The target was a DNA-binding GntR family transcriptional regulator from Rhizobium: MRTHLEVVHALSDLLRRLRLRPPSQIRFRTIANTPTTVKFSRHELLNALYALEYEGVIALHNDHSFSVLKPSSAI

The starting design was an antibody Fv, its heavy chain (HC) and light chain (LC) each numbered sequentially: VH: QVQLQQPGADLVRPGVSVKLSCKASGYDFTDFDMNWVKQRPGQGLEWIGMIDPGTGTTRLSQKFKDKATLTVDKSSSTAYMQLSSPTSEDSAVYYCARSPSRLQIFQYWGQGTLVTVSA VL: DIVLTQSPASLTVSLGQRATISCRASKSVEFWEGDRLEWYQQKPGQPPKLLIYRASFLASGIPARFSGSGSRTDFTLTINPVEADDVATYYCQQSYEFPATFGGGTKLEIK

Folding the sequences together gives this model.
Amino acid sequence: MRTHLEVVHALSDLLRRLRLRPPSQIRFRTIANTPTTVKFSRHELLNALYALEYEGVIALHNDHSFSVLKPSSAI
Amino acid sequence: QVQLQQPGADLVRPGVSVKLSCKASGYDFTDFDMNWVKQRPGQGLEWIGMIDPGTGTTRLSQKFKDKATLTVDKSSSTAYMQLSSPTSEDSAVYYCARSPSRLQIFQYWGQGTLVTVSA
Amino acid sequence: DIVLTQSPASLTVSLGQRATISCRASKSVEFWEGDRLEWYQQKPGQPPKLLIYRASFLASGIPARFSGSGSRTDFTLTINPVEADDVATYYCQQSYEFPATFGGGTKLEIK
């Protein structure tokens, strides 16, 4: 859980810094290829996205994009 | 603490519509979808439909499209399901259940309302 | 609609043993690189309780003796070791596409 929680925090911080207006749509490749996230494996990033989906922060779509459902101040 | 409060029972005469309630607390009512699930005694679970409380948009399973109507009252954080023209086939426990937007994972459930349609 | 077939319909085990419950989907529930398959526990007179989401992730507050495995169409809920509190009916559910559908249930009893 320490490594998983680290990835979730890193993704949350990234999403907050993007300052998107809900519901803004982002592609997975956009968030996977940043200095913050490049050090995590694809599997680690996906599990963190699934955790954020479970918590209601994002909605995943079939085209490997997702919508941010909360304003940056609530992330 | 997330809570979904439902009345425990409702005795209904055939043909007289009934409106079931689900009062939500402990979270922002408009941030999550509200779902309704039917369970007849000794039988499995059947998804009826859902409503997005922020927009009022609903989705119903095909089986229930002419049976159930879903509404919300945002000011009281209460979701409603109306059953039209009840028959004995409608006698069941009806649960409300919260899910994340666009994701049908039912994390929190009400205690259920037992609807009995008398002969 | 996706049909979920559970087996067995009922299962009797001794305290401390392993219980294994199967769920088979009529089509793959793989979404991105995970699976949209949930498990619920329901005790008499109570609503269902979420145990597992996305095939293998424990819901908040669920003890580690519950685990989920499998992929695409074939899934397993494992309870190891079984305790007295585990007497219940267990349901799988898919969250892959509208409408949500449930398996027929598996009743767990202790001898």
């Amino acid at each position: 859980m320490r490594t998983h929680l680290e990835v979730v925090h890193a993704l949350s911080d990234l999403l907050r810094r993007l300052r998107l207006r809900p519901p803004s749509q982002i592609r997975f490749r956009t968030i996977a290829n940043t200095p913050t996230t490049v050090k995590f494996s694809r599997h680690e990033l996906l599990n963190a996205l699934y955790a954020l989906e479970y918590e209601g922060v994002i909605a995943l779509h079939n085209d490997h994009s997702f919508s941010v459902l909360k304003p940056s101040s609530a992330i | 603490q997330v809570q979904l409060q439902q009345p425990g029972a409702d005795l209904v005469r055939p043909g007289v519509s009934v409106k079931l309630s689900c009062k939500a607390s402990g979270y922002d009512f408009t941030d999550f979808d509200m779902n309704w699930v039917k369970q007849r005694p000794g039988q499995g679970l059947e998804w009826i439909g859902m409503i997005d409380p922020g927009t009022g948009t609903t989705r119903l399973s095909q089986k229930f499209k002419d049976k159930a109507t879903l509404t919300v009252d945002k000011s009281s954080s209460t979701a409603y399901m109306q059953l039209s023209s009840p028959t004995s086939e409608d006698s069941a426990v009806y649960y409300c259940a919260r899910s994340p937007s666009r994701l049908q994972i039912f994390q929190y459930w009400g205690q259920g309302t037992l609807v009995t349609v008398s002969a | 609609d996706i049909v979920l077939t559970q087996s067995p319909a009922s299962l009797t085990v001794s305290l401390g043993q392993r219980a294994t419950i199967s769920c088979r989907a009529s089509k793959s529930v793989e979404f991105w690189e995970g699976d949209r398959l949930e498990w619920y526990q329901q005790k008499p007179g109570q609503p269902p309780k979420l145990l597992i989401y996305r095939a293998s992730f424990l819901a908040s507050g669920i003890p580690a003796r519950f685990s989920g495995s499998g992929s695409r169409t074939d899934f397993t809920l494992t309870i190891n070791p079984v305790e007295a509190d585990d007497v219940a009916t267990y349901y799988c559910q898919q969250s892959y596409e509208f409408p949500a559908t449930f398996g027929g249930g598996t009743k767990l009893e202790i001898k």

All structures and binding effects here are computed, and only experiments could confirm them.

The first design paired HC Ser101Ile with LC Arg36Lys, which seemed to help predicted binding. The lysine kept arginine's salt bridge to target Glu53, while the isoleucine, like the serine before it, only grazed target Leu69. Such similar contacts did not explain the gain. This became the working design.

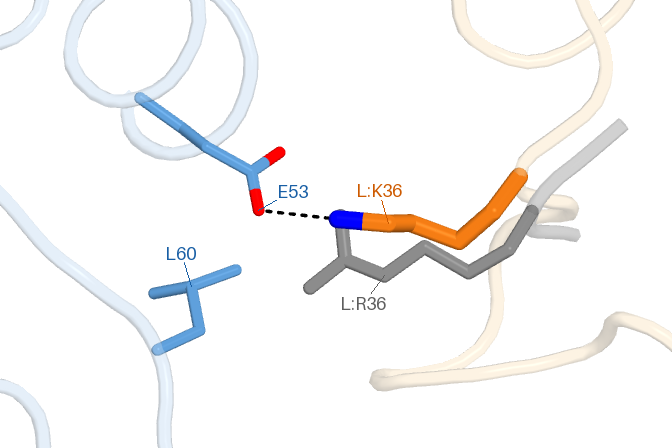
LC Arg36Lys beside target Glu53 and Leu60, with the old side chain gray, the new one orange and target residues blue. Dashes in these pictures mark polar contacts in a single prediction; some don't hold up in repeat predictions, and the text doesn't count them.

With HC Gly56Asp, Leu103Ala and Gln104Leu added, the complex was predicted to form more readily. HC positions 56 and 104 had no lasting contact before or after, and the alanine gave up most of leucine's packing against target Glu53. Meanwhile, HC Pro100 and LC Ser60 engaged target Tyr54, and HC Ile101 settled against target Leu69, so the loops may have seated better. All three changes were carried forward.

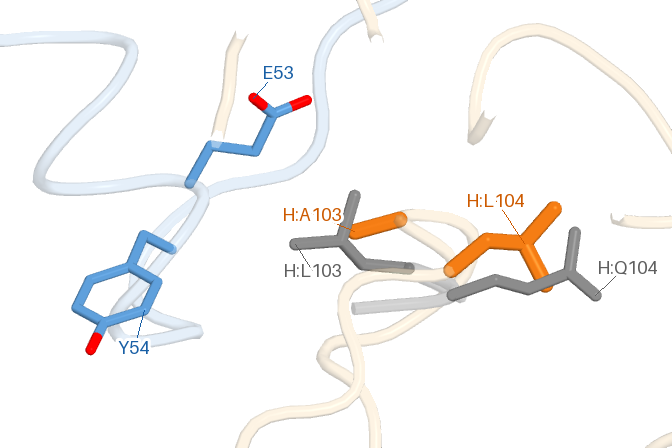
HC Leu103Ala and Gln104Leu with target Glu53 and Tyr54.

For the HC Ala103Asn variant, modelled binding stayed about the same. Asparagine reached further than alanine, resting against target Glu53 and hydrogen bonding to its backbone. However, HC Pro100 lost contact with target Tyr54, perhaps cancelling the benefit. The working design kept alanine.

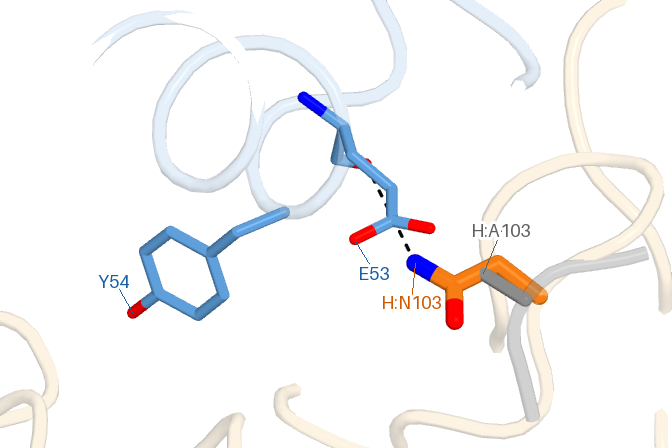
HC Ala103Asn with target Glu53 and Tyr54.

HC Ile105Ser with LC Phe31Val and Arg54Phe was flagged for a large predicted affinity loss. The isoleucine had lain against target Tyr54, the original phenylalanine against target Leu60, His61 and Asn62, and the arginine had paired with target Glu53. No reliable bound structure emerged, so lost hydrophobic surface and charge were only plausible causes.

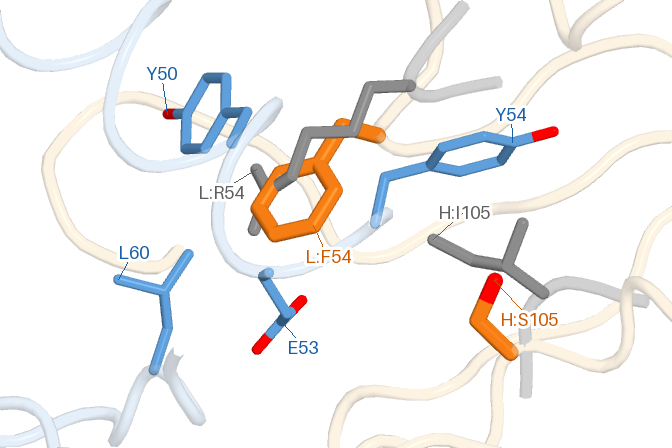
LC Arg54Phe and HC Ile105Ser with target Tyr50, Glu53, Tyr54 and Leu60.

LC Trp32His and Arg54Phe together seemed to hurt computed binding badly. The tryptophan had nestled among target Phe28, Leu46, Leu49 and Leu60 and hydrogen bonded to the backbone of target His61. The variant could not be placed with confidence. Histidine was probably too small and polar for that pocket, though the arginine's salt bridge was removed too.

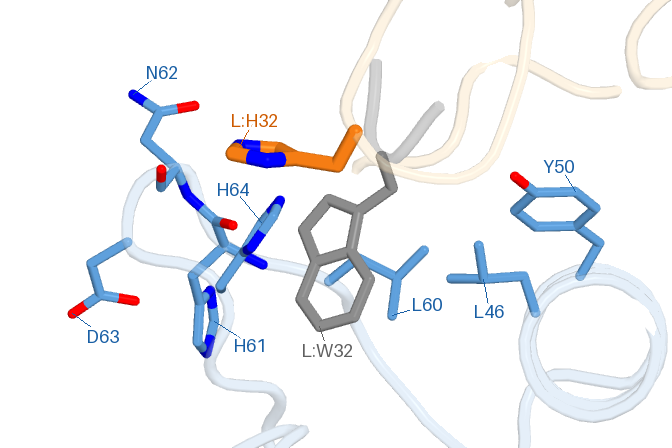
LC Trp32His, laid onto the earlier design's pose, with target residues including Leu46, Leu60, His61 and His64.

After LC Tyr53Arg and Phe57Val, the complex was expected to form far less readily. Both original rings had leaned on target Tyr50. The arginine touched only target Tyr54, the valine had no stable contact, and LC Arg54 lost its salt bridge to target Glu53. This suggested that the target's tyrosines preferred broad aromatic partners.

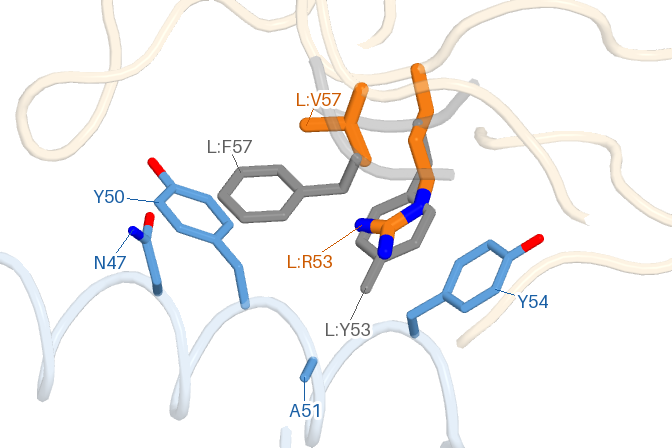
LC Tyr53Arg and Phe57Val with target Asn47, Tyr50, Ala51 and Tyr54.

For the design with LC Arg54His and Phe57Leu, predicted binding deteriorated sharply. Both new side chains still met target Tyr50, but histidine offered target Glu53 a hydrogen bond in place of a salt bridge, and leucine no longer reached target Asn47. Either loss could have mattered.

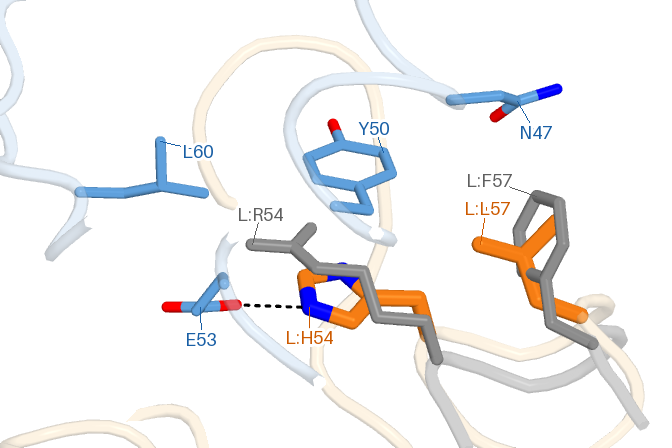
LC Arg54His and Phe57Leu with target Asn47, Tyr50, Glu53 and Leu60.

For LC Gly34Pro, Tyr53Ile and Ser60Asn, the prediction flagged a steep drop in affinity. The glycine and serine had made backbone hydrogen bonds to target Tyr50 and Tyr54, respectively, and the tyrosine had touched both rings. Proline restricts the backbone and lacks an amide hydrogen, but with three changes and no trustworthy pose, the cause stayed open.

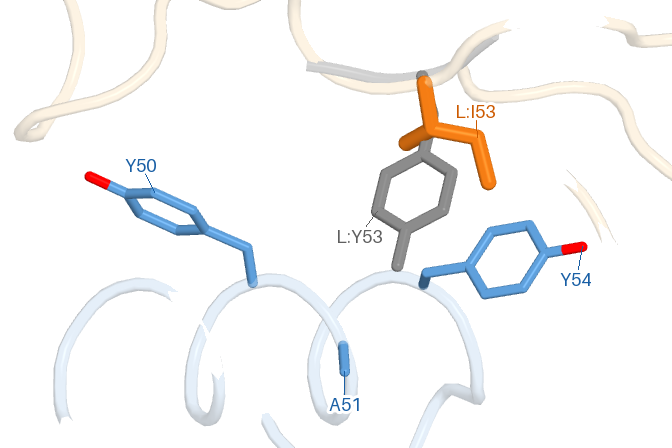
LC Tyr53Ile, laid onto the earlier design's pose, with target Tyr50, Ala51 and Tyr54.

Combining HC Ile105Met with LC Tyr53Leu and Phe57Ser appeared to weaken modelled binding greatly. Methionine and leucine both stayed against target Tyr54, but leucine lost target Tyr50 and serine made no consistent contact. Backbone hydrogen bonds from LC Trp32 and Gly34 to target Tyr50 also disappeared, making a looser hold on that ring the likely problem.

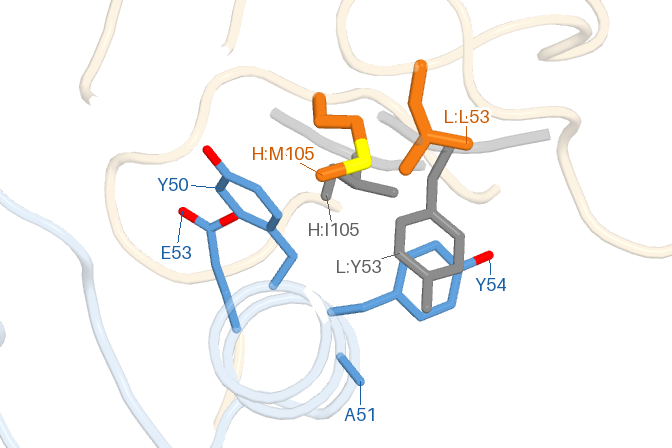
LC Tyr53Leu and HC Ile105Met with target Tyr50, Ala51, Glu53 and Tyr54.

With LC Tyr53Asp alone, the complex was predicted to form much less readily. A short, charged side chain replaced the ring that had spanned target Tyr50 and Tyr54, and no convincing bound arrangement was found. This framework position mattered on its own, presumably through its aromatic packing.

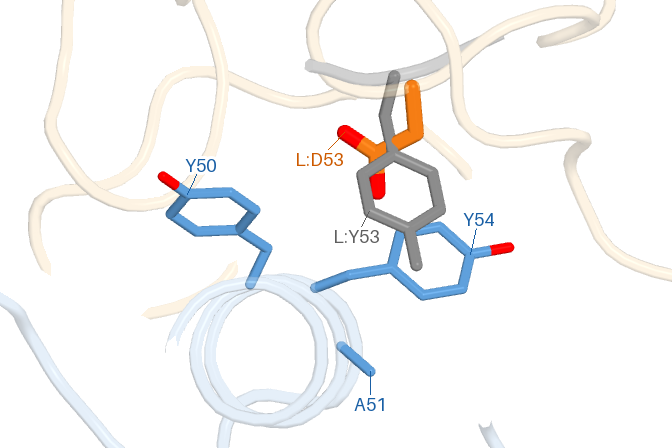
LC Tyr53Asp, laid onto the earlier design's pose, with target Tyr50, Ala51 and Tyr54.

For the HC Ile105Arg and LC Glu33Leu variant, expected binding was far poorer. One change put a charge where isoleucine had pressed against target Tyr54, and the other removed the salt bridge partner of target Arg42. Both were plausible mismatches, but the structure was too uncertain to interpret.

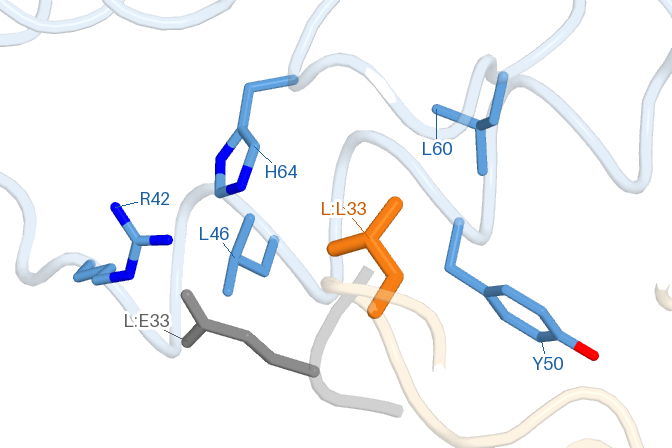
LC Glu33Leu with target residues including Arg42, Leu46 and Tyr50.

LC Tyr53Arg, Phe57Ile and Ala59Thr seemed to do serious harm to predicted binding. Arginine again missed target Tyr50, while isoleucine kept that ring but lost target Asn47. Threonine, like alanine, only brushed target Tyr54, which lost its hydrogen bonds with HC Gln107 and LC Ser60. The disruption apparently spread beyond the changed residues.

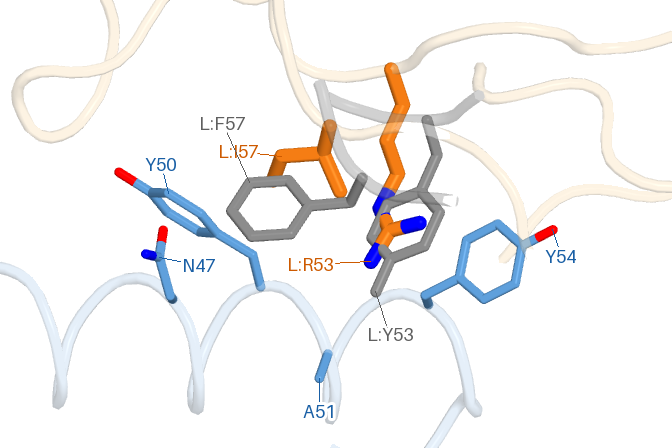
LC Tyr53Arg and Phe57Ile with target Asn47, Tyr50, Ala51 and Tyr54.

Upon LC Lys36Arg and Phe57Tyr, the modelled complex formed far less readily. Arginine preserved the salt bridge to target Glu53, and tyrosine gained a hydrogen bond to target Asn47 but left target Tyr50. Both changes were chemically conservative, and this design could not separate their effects.

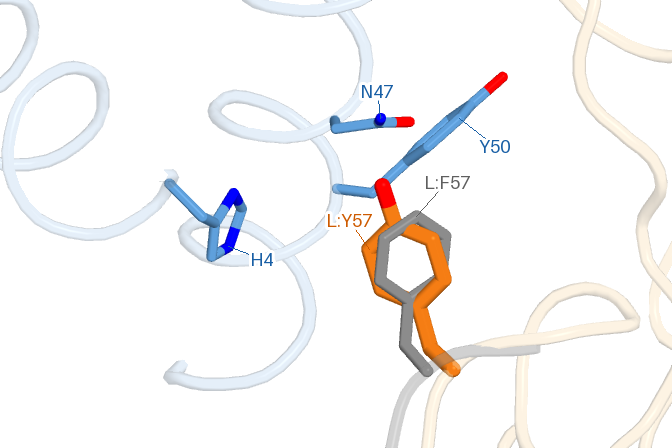
LC Phe57Tyr with target His4, Asn47 and Tyr50.

For the LC Gly34Leu variant, computed binding fell steeply. Leucine added packing against target Asn47 and Tyr50, but glycine's backbone hydrogen bond to the latter vanished, and LC Phe31 slipped off target Leu60. The extra bulk may have kept the loop from approaching closely.

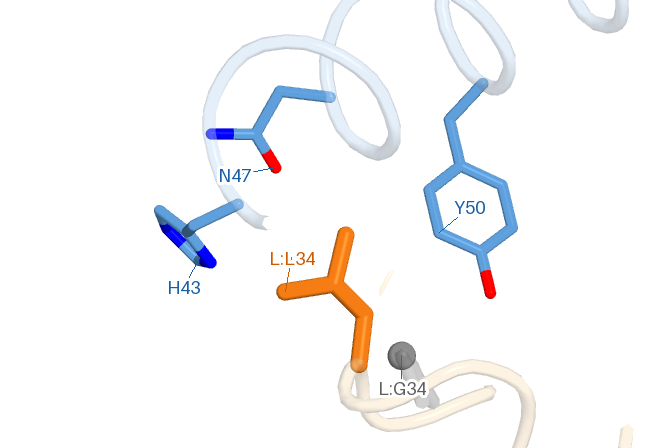
LC Gly34Leu with target His43, Asn47 and Tyr50.

HC Gln107Lys was flagged for a predicted affinity gain. Like glutamine, lysine lay against target Tyr54 and hydrogen bonded to it, and LC Ser60 added another hydrogen bond to that tyrosine. Lysine's long, flexible chain and charged tip may have suited the ring better. The change joined the working design.

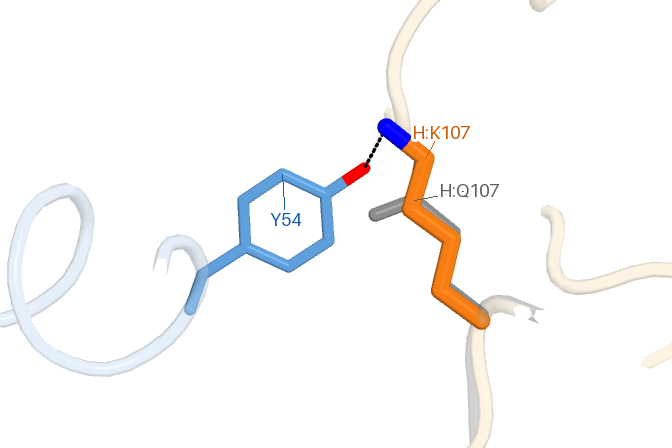
HC Gln107Lys with target Tyr54.

LC Lys36Arg by itself seemed to hurt predicted binding severely. The salt bridge to target Glu53 survived, but HC Pro100 came away from target Gly56, so arginine's bulkier head may have shifted the fit. This hinted that lysine had contributed to the first design's gain, and meant that LC Phe57Tyr could not safely be blamed for the loss when paired with this reversal.

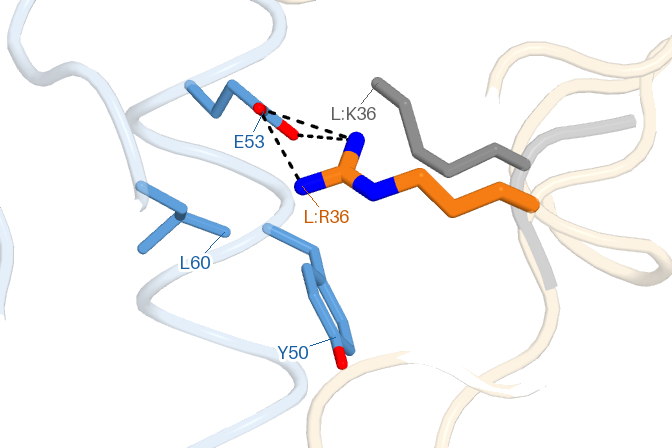
LC Lys36Arg with target Tyr50, Glu53 and Leu60.

After LC Glu33Gln, the complex was expected to form less readily. Glutamine still touched target Leu46, but the salt bridge to target Arg42 became a hydrogen bond. With size and shape nearly unchanged, the missing negative charge was the likely cause, and glutamate stayed.

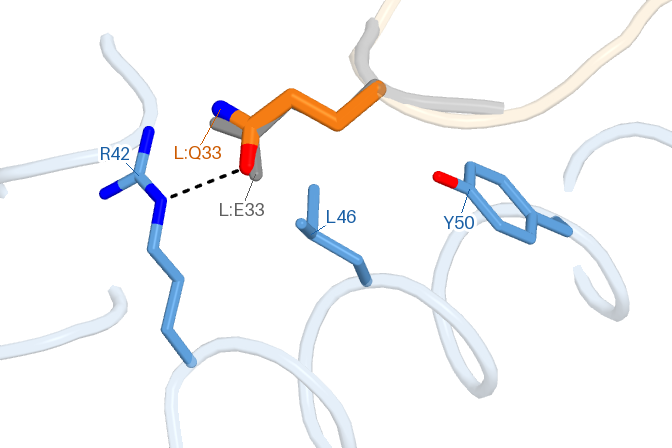
LC Glu33Gln with target Arg42, Leu46 and Tyr50.

The best design overall carried HC Gly56Asp, Ser101Ile, Leu103Ala, Gln104Leu and Gln107Lys, plus LC Arg36Lys. It was predicted to bind far better than the start, with moderate confidence in the modelled interface.

Its sequence was: VH: QVQLQQPGADLVRPGVSVKLSCKASGYDFTDFDMNWVKQRPGQGLEWIGMIDPGTDTTRLSQKFKDKATLTVDKSSSTAYMQLSSPTSEDSAVYYCARSPIRALIFKYWGQGTLVTVSA VL: DIVLTQSPASLTVSLGQRATISCRASKSVEFWEGDKLEWYQQKPGQPPKLLIYRASFLASGIPARFSGSGSRTDFTLTINPVEADDVATYYCQQSYEFPATFGGGTKLEIK

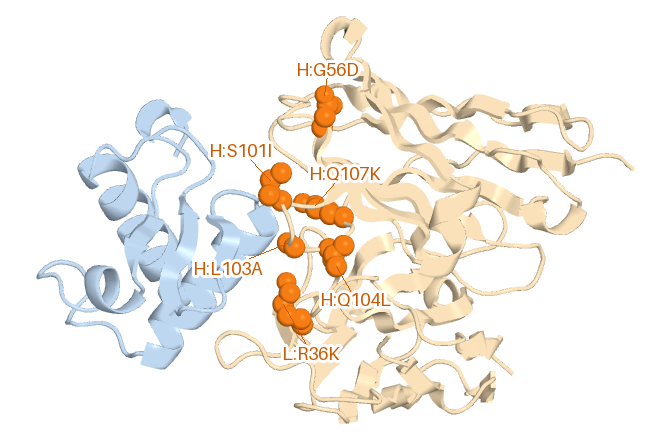
The whole final complex, with the target pale blue, the binder pale orange and side chains that differ from the start as orange spheres.

For this target, the predictions favored a binder that enclosed two helical tyrosines, Tyr50 and Tyr54. Aromatic LC Tyr53 spanned both, while LC Phe57 and the backbone of small LC Gly34 met the first. Hydrophobic HC Pro100 and Ile105 and hydrogen-bonding HC Lys107 and LC Ser60 surrounded the second. LC Trp32 filled the hydrophobic pocket around target Leu46 and Leu60, with LC Phe31 alongside. The preferred charges were glutamate at LC 33 facing target Arg42, and lysine at LC 36 and arginine at LC 54 facing target Glu53.

The clearest things to avoid, each unfavorable as a single change, were aspartate at LC 53, bulky leucine at LC 34, arginine at LC 36 and neutral glutamine at LC 33. Replacing HC Ile105 or LC Phe31, Trp32, Arg54 or Phe57 also looked risky, though these were only changed in combinations. In the predictions, a new contact was no substitute for keeping the existing fit around the target's tyrosines.